The target is a PRD domain-containing protein from Pasteurellaceae.

Target sequence: MQRFEILYQAKMIDKPVLHLISQLRQQLLQSGIDCKMSQVEMLLTHLAMALMRIRQNNIETVGLDAQSMQEIQSSEVYPQLLAYHHNMLALIQAEFPDLVIPESENSYLIANWYSLSLIRADCFKPIVLS

Starting nanobody, numbered sequentially along the chain: QVQLVESGGGLVQAGGSLRLSCAASGNIFDFNDMGWYRQTPGSQRELVATIGLFDPLKAGNTNYVDSVKGRFTISGDNAKNTVYLQMSSLKPEDTAVYYCNLVLHRAFGLFPREYWGQGTQVTVSS

A model of the two together, with the target as the first chain:
């Protein structure tokens, strides 16, 4: 959280975004994802900056290309990836009820979950008990 | 879309200094590498320097082509979406069009997209 307090003090993010990041970070810790990992910090940093851009109407209008999206969607981690993504969207909707996430930005948010899954696939696959 | 605008080129005497700037417009803070390339007529573009801008709070690693090591310094200002090339001890051989380059990773380490500036002329007289 110290990193995001610094971003807040630098006025790069605001308090609602800082609160949302804190909540998502807590959910990731409860899911067994170590938030000290650089990939997790970058995912949370991307989300924070994307929310600021979207709320300022300064969005990326071209989303991830179809070939890259198919790579993600055909991955064995995709069902659990979507579960993390949908939980994140629920936090966003709770904090910003009227905010619409453009599909272009949504594709990049999904892509960052996929990037994390390549390092922590164990957190994106069902646990097999024997 | 991202647009890159170079500035700071011009005519300078051998041994002199110039500072090039490349300002990026649009959405670049997600995960990017920026760099400078140069090109003389009849040659391919040559890498000059790169800098990783993975983190809005700090600049990443720098790399240089051997011919400019010790003379050129690349730096970034994430707050201004700008990268700089400080050129010193300039030689006539440094005469070229200098191009800014951005590789934007649309996720951490994945799905790169490349952007180029229009170039700025640097002329070093003997």
């Amino acid at each position: 959280m110290q990193r995001f307090e610094i971003l807040y003090q630098a006025k790069m993010i605001d308090k609602p975004v800082l609160h949302l990041i804190s909540q998502l970070r807590q959910q990731l810790l409860q899911s067994g994802i170590d938030c000290k990992m650089s990939q997790v910090e970058m995912l949370l940093t991307h989300l924070a900056m994307a929310l600021m851009r979207i709320r300022q109407n300064n969005i990326e209008t071209v989303g991830l290309d179809a070939q890259s999206m198919q790579e993600i969607q055909s991955s064995e981690v995709y069902p659990q990836l979507l579960a993390y993504h949908h939980n994140m969207l629920a936090l966003i909707q709770a904090e910003f009820p009227d905010l619409v996430i453009p599909e272009s930005e949504n594709s990049y948010l999904i892509a960052n979950w996929y990037s994390l899954s390549l390092i922590r696939a164990d957190c994106f696959k069902p646990i097999v008990l024997s | 879309q991202v647009q890159l605008v170079e500035s700071g080129g011009g005519l300078v005497q051998a041994g002199g200094s110039l500072r090039l700037s490349c300002a990026a417009s649009g959405n670049i803070f997600d995960f990017n590498d920026m760099g400078w390339y140069r090109q003389t007529p009849g040659s391919q573009r040559e890498l000059v320097a790169t800098i990783g801008l993975f983190d809005p709070l700090k600049a990443g690693n720098t790399n240089y082509v051997d011919s400019v090591k010790g003379r050129f310094t690349i730096s970034g200002d994430n707050a201004k979406n700008t990268v700089y090339l400080q050129m010193s001890s300039l030689k006539p051989e440094d005469t070229a069009v200098y191009y800014c380059n951005l590789v934007l990773h649309r996720a951490f380490g994945l799905f790169p997209r490349e952007y180029w500036g229009q170039g700025t002329q640097v002329t070093v007289s003997s």

All structures and effects described here are computed predictions, and none has been checked by experiment.

What happens when the binder's CDR3 changes from L to I at position 110? The swap is predicted to be helpful, and this variant becomes the template. L110 lies against the target's helical residues Y114, S115 and L118, whereas I110 keeps only S115. Isoleucine is just as hydrophobic but branches closer to the backbone. The reduced contact does not explain the gain.

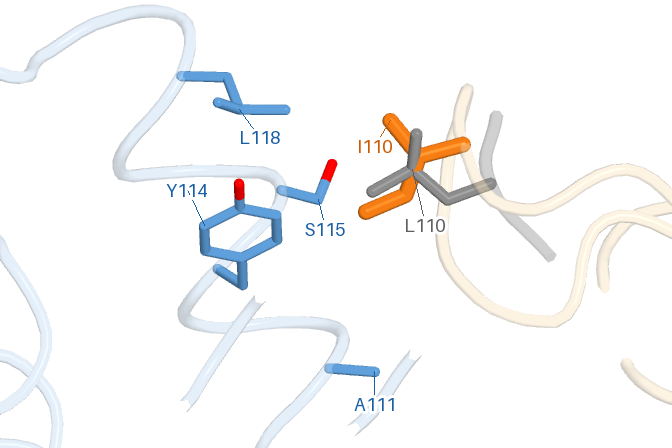
L to I at position 110 near target A111, Y114, S115 and L118, with the old side chain gray, the new one orange and the target's residues blue. Only one of the repeated predictions is pictured each time, with dashes for its possible hydrogen bonds; the text follows the consensus of the predictions, so the two can differ.

How does the template take L to I at position 57 in CDR2, together with G to L at position 109 in CDR3? The pair is predicted to be very harmful, so the template stays. Binder L57 rests against target R3, I6 and L7, while G109 has no steady partner. The variant cannot be placed reliably on the target, and this result alone cannot show which swap is responsible.

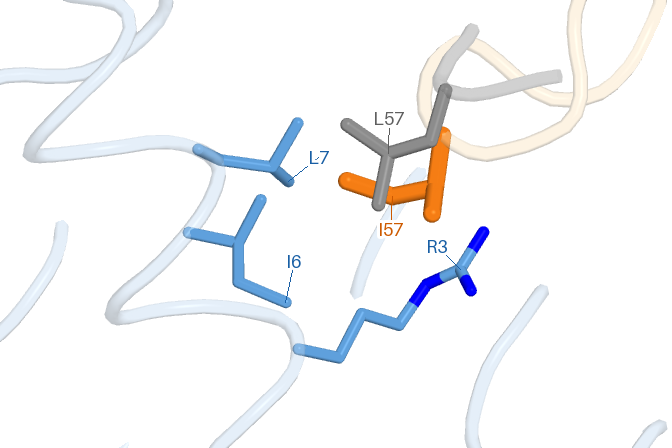
L to I at position 57, with target R3, I6 and L7.

What about F to D at position 31 in CDR1, with L to K at position 104 in CDR3? This combination is predicted to be harmful and is dropped. The binder's F31 ring sits against target M42 and H46, but the small, charged D31 finds no lasting contact. K104 forms a salt bridge with target E60, where leucine had no partner. Binder F108 also loses its backbone hydrogen bonds to target N112 and S115, although binder A107 picks up one to S115. These losses may outweigh the new bridge.

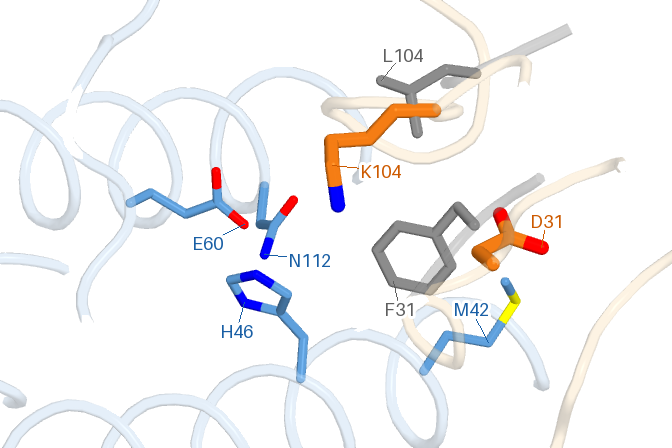
F to D at position 31 and L to K at position 104, with target M42, H46, E60 and N112.

What does F to K at position 108 in CDR3 do? The prediction is that it does great harm, and the template keeps its phenylalanine. That ring nestles against target S38, Q39 and M42, while its backbone hydrogen-bonds to target N112 and S115. With lysine, no dependable binding arrangement emerges. A flexible, charged chain is probably a poor substitute for a broad nonpolar ring here.

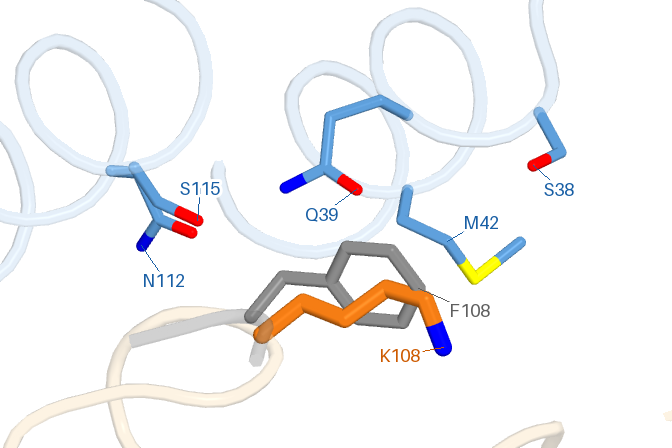
F to K at position 108, with target S38, Q39, M42, N112 and S115.

How does G to L at position 109 fare alone? It is predicted to be very harmful and is set aside. Although binder G109 makes no steady target contact, replacing it leaves the complex unresolved. Glycine allows backbone angles that leucine disfavors, so it may let CDR3 turn between F108 and I110. This swap could account for the earlier result with I57 by itself.

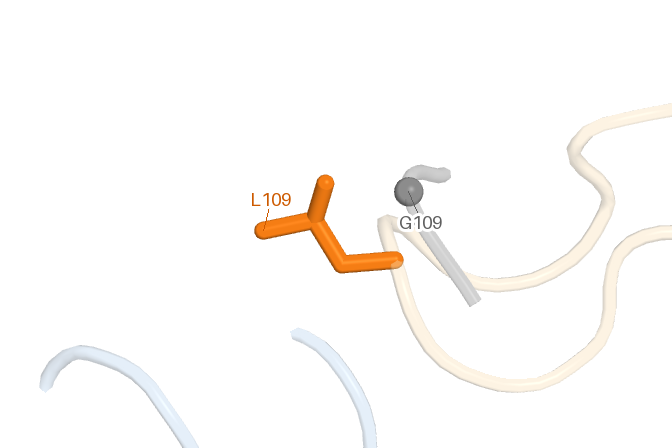
G to L at position 109, with no target residue close enough to be drawn.

What follows from D to L at position 55 in CDR2? A strongly harmful effect is predicted, leaving the template unchanged. Binder D55 forms a salt bridge with target R3, and the leucine variant has no trustworthy placement. Leucine is similar in shape but uncharged, which suggests that the charge pairing helps position this loop.

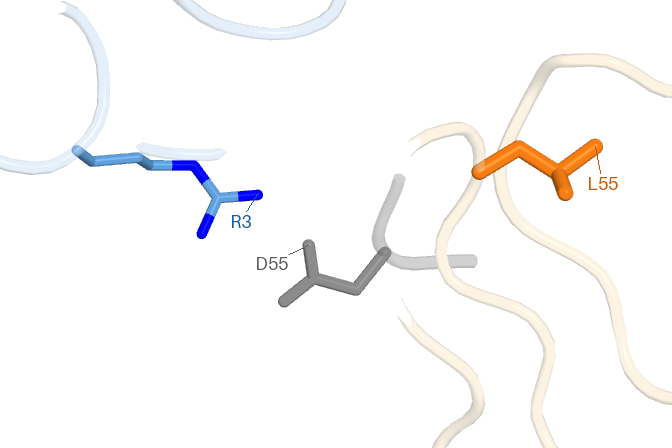
D to L at position 55 near target R3, with the variant laid onto the earlier design's pose.

How do F to Y at position 31 and L to N at position 57 work together? They are predicted to be very harmful, and neither is kept. The variant does not settle clearly on the target. Tyrosine adds a hydroxyl to the ring that meets target M42 and H46, and asparagine replaces the hydrophobic side chain beside target R3, I6 and L7. Added polarity could be costly at either site.

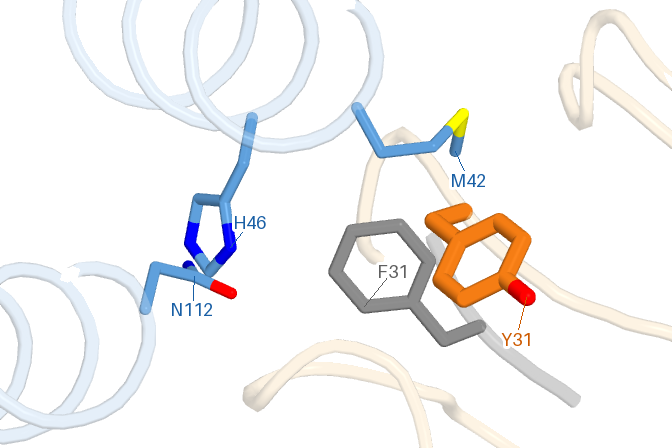
F to Y at position 31, with target M42, H46 and N112.

What if F to K at position 108 is combined with F to G at position 111? This variant is predicted to be highly harmful and is discarded. Both CDR3 rings are gone, and the modelled binding position is uncertain. Binder F111 normally covers target L64, S68, E71, I72, A111 and Y114, a surface glycine has no side chain to fill. Since K108 is already very damaging alone, the cost of G111 cannot be separated.

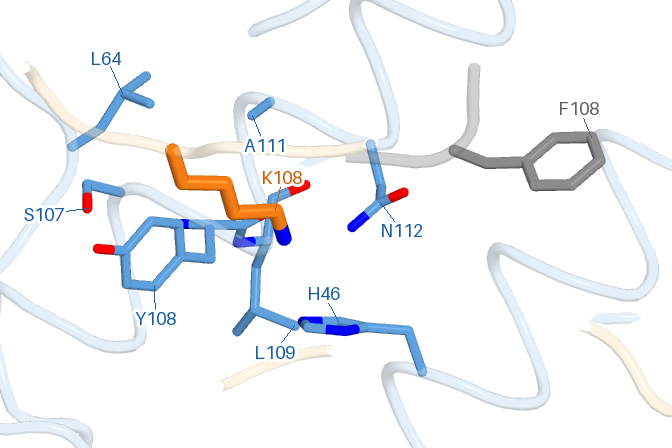
F to K at position 108, with the variant laid onto the earlier design's pose, near target H46, L64, S107, Y108, L109, A111 and N112.

And what of F to L at position 108 with F to Y at position 111? The predicted effect is harmful, so the template stands. Binder L108 touches target M42, L43 and S115, but loses S38, Q39 and the backbone hydrogen bonds. Binder Y111 gains a hydrogen bond to target E71 and loses contact with Y114. Elsewhere, binder F29 reaches target R53 and binder D55 meets M42, while binder L57 slips off I6. The new contacts apparently do not make up for the disturbed CDR3 fit.

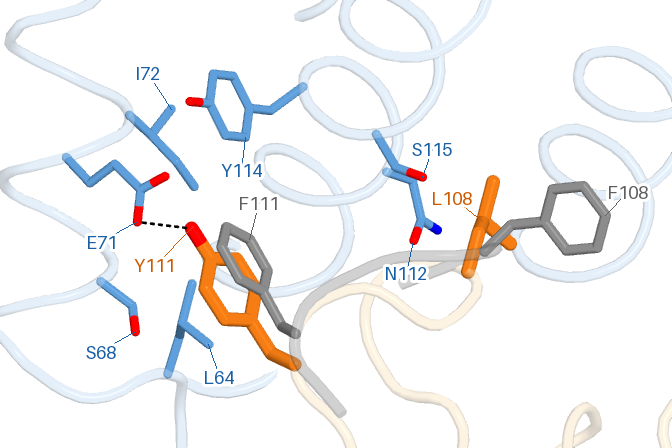
F to Y at position 111 and F to L at position 108, with target L64, S68, E71, I72, N112, Y114 and S115.

What comes of F to D at position 31 with K to Y at position 58 in CDR2? Together they are predicted to be very harmful and are not retained. No reliable complex emerges. Aspartate again removes the ring that meets target M42 and H46, a plausible cause. Binder K58 has no steady target contact, so the contacts say little about tyrosine's role.

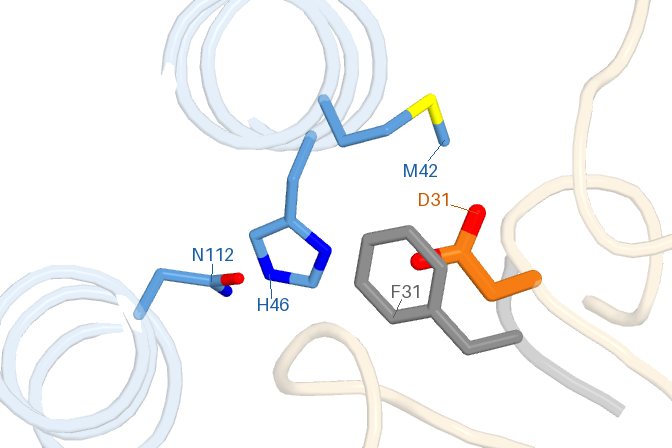
F to D at position 31, with target M42, H46 and N112.

How does CDR1 respond to F to V at position 29 and D to N at position 30? The swaps are predicted to be severely harmful, and the template remains. In it, binder F29 has no steady partner and D30 only grazes target H46, M49 and R53, yet the variant's placement becomes uncertain. Losing a ring may reshape the loop, or losing negative charge near R53 may matter, but such light contacts cannot settle it.

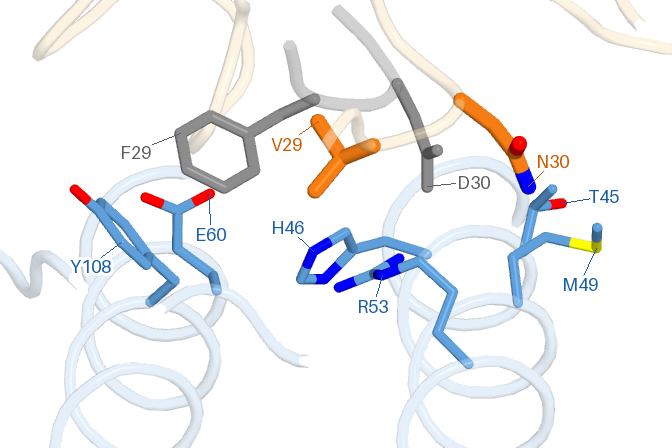
D to N at position 30 and F to V at position 29, with target T45, H46, M49, R53, E60 and Y108.

What happens with L to K at position 104 and R to L at position 106, both in CDR3? This pair is predicted to be helpful, and both swaps enter the template. Binder K104 again makes a salt bridge with E60 in a target loop. Binder R106 touches only target Y108, whereas L106 also meets E60 and forms backbone hydrogen bonds to target H46 and N112. Leucine's side chain cannot make those bonds, but its smaller size may let the backbone sit closer. Neither swap can claim the gain alone.

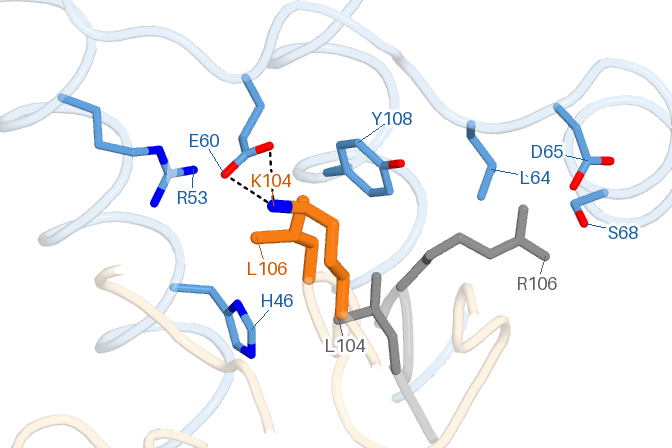
R to L at position 106 and L to K at position 104, with target H46, R53, E60, L64, D65, S68 and Y108.

What about L to S at position 53 with L to I at position 57, both in CDR2? The prediction is a helpful change, and the template takes both. Binder position 53 has no steady target contact before or after, and I57 meets the same target R3, I6 and L7 as leucine. The contacts leave the gain unexplained, but isoleucine evidently fits here, further implicating L109 in their earlier pairing.

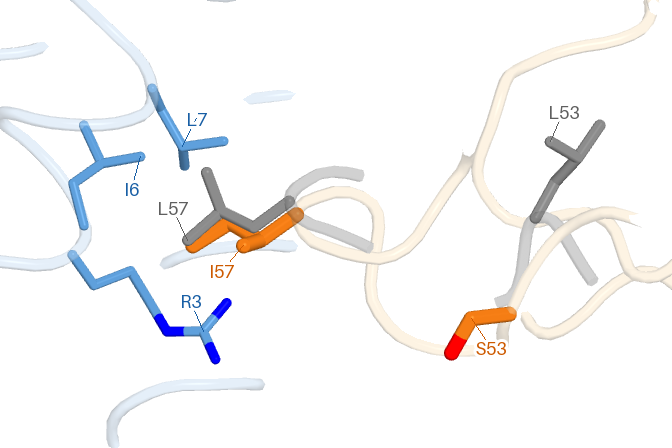
L to I at position 57 and L to S at position 53, with target R3, I6 and L7.

How does this template handle F to Y at position 31 with F to A at position 111? The result is predicted to be very harmful, and both are rejected. Binder F31 now lies against target T45, H46 and M49, while Y31 touches only M42. Alanine at binder position 111 merely brushes target L64, D65 and S68, giving up the ring's reach to E71, I72 and Y114. Reduced surface coverage at both sites probably contributes.

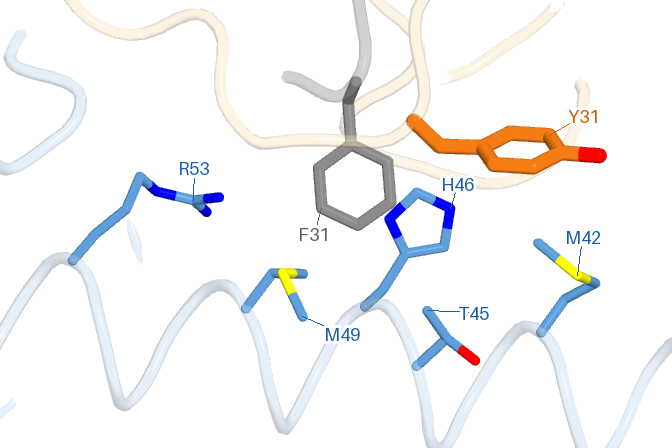
F to Y at position 31, with target M42, T45, H46, M49 and R53.

What do H to K at position 105 and L to F at position 106 do to CDR3? They are predicted to do substantial harm, so the template is unchanged. Binder K105 loses histidine's faint contact with target H46. F106 still meets target E60 and Y108, but its backbone bonds to H46 and N112 vanish, as do those from binder F108 to N112 and S115. Binder F31 loses target M49, while binder F111 gains target A111. The bulkier residue at 106 may displace the loop, though K105 could share the blame.

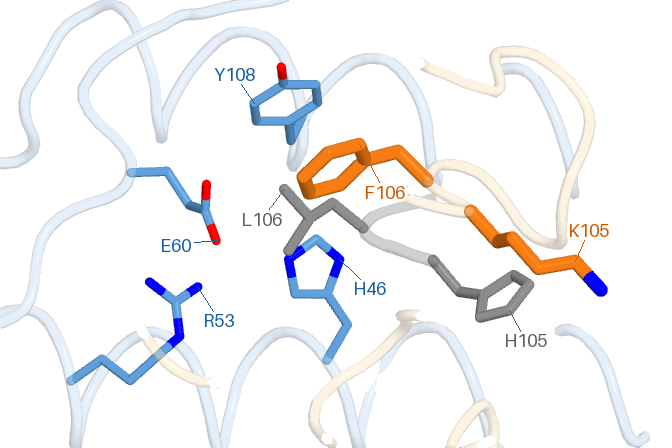
L to F at position 106 and H to K at position 105, with target H46, R53, E60 and Y108.

What is the effect of F to S at position 31 with K to Y at position 104? It is predicted to be very harmful, and neither swap stays. The small S31 only skims target H46, and uncharged Y104 loses the bridge to target E60. Binder L106 also loses its backbone hydrogen bonds. Binder F108 gains contact with target L43 and S115, apparently too little to compensate.

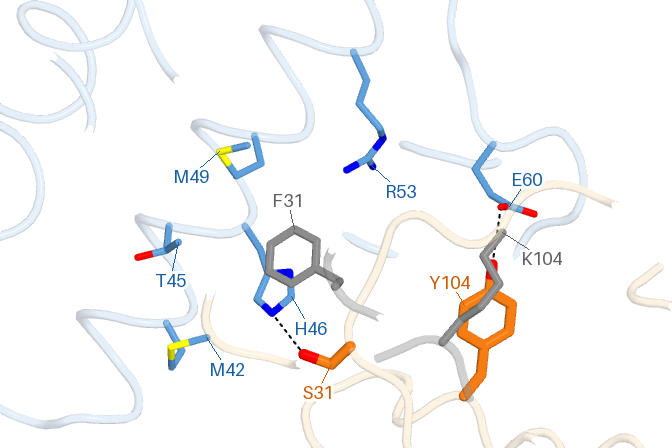
F to S at position 31 and K to Y at position 104, with target M42, T45, H46, M49, R53 and E60.

How does N to Y at position 27 in CDR1 combine with L to F at position 106? A very harmful outcome is predicted, and the template holds. Binder N27 touches target I59 and hydrogen-bonds to its backbone; Y27 instead bonds to target R53 and lies along R53, N58 and E60. F106 keeps only target Y108. Binder positions 106 and 108 again lose their backbone bonds, and F31 loses target M49. Binder A107 gains a backbone bond to target S115, and F108 touches L43 and N112. The repeated losses point toward F106, although it is never tried alone.

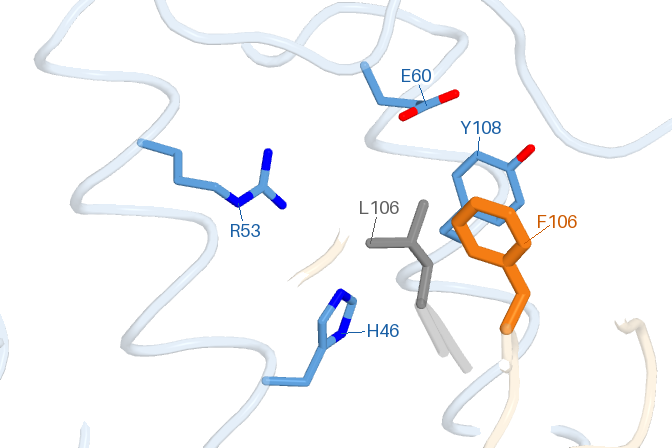
L to F at position 106, with target H46, R53, E60 and Y108.

The best design overall carries S53, I57, K104, L106 and I110. It is predicted to be far better than the starting nanobody, with moderate confidence in its modelled interface.

Final sequence: QVQLVESGGGLVQAGGSLRLSCAASGNIFDFNDMGWYRQTPGSQRELVATIGSFDPIKAGNTNYVDSVKGRFTISGDNAKNTVYLQMSSLKPEDTAVYYCNLVKHLAFGIFPREYWGQGTQVTVSS

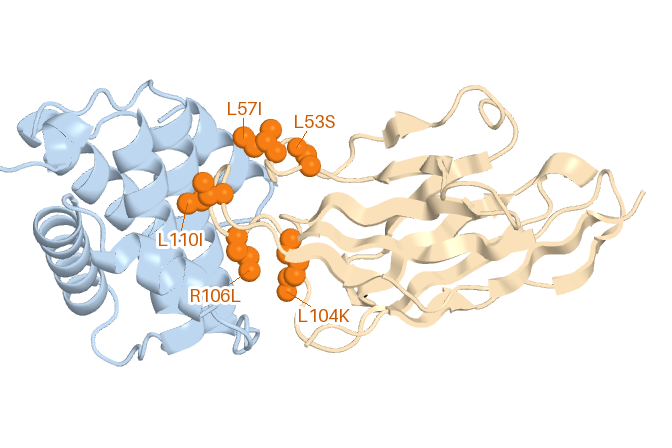
The whole final complex, with the target pale blue, the binder pale orange and the side chains that differ from the start as orange spheres.

Against this target, the predictions favor phenylalanine at three binder positions: 31 against target T45, H46 and M49; 108 against Q39 and M42; and 111 against L64, I72 and Y114. They favor aliphatic side chains at binder positions 57, beside target I6 and L7, at 106, beside target Y108, and at 110, beside target S115. The preferred charge pairs are binder D55 with target R3 and binder K104 with target E60. The backbone hydrogen bonds from binder 106 and 108 to target H46, N112 and S115 also appear worth preserving.

The clearest swaps to avoid, each predicted to be very harmful alone, are leucine at binder position 55 or 109 and lysine at 108. Small or polar replacements at 31 and 111, and phenylalanine at 106, also look unfavorable, though that evidence comes from paired swaps.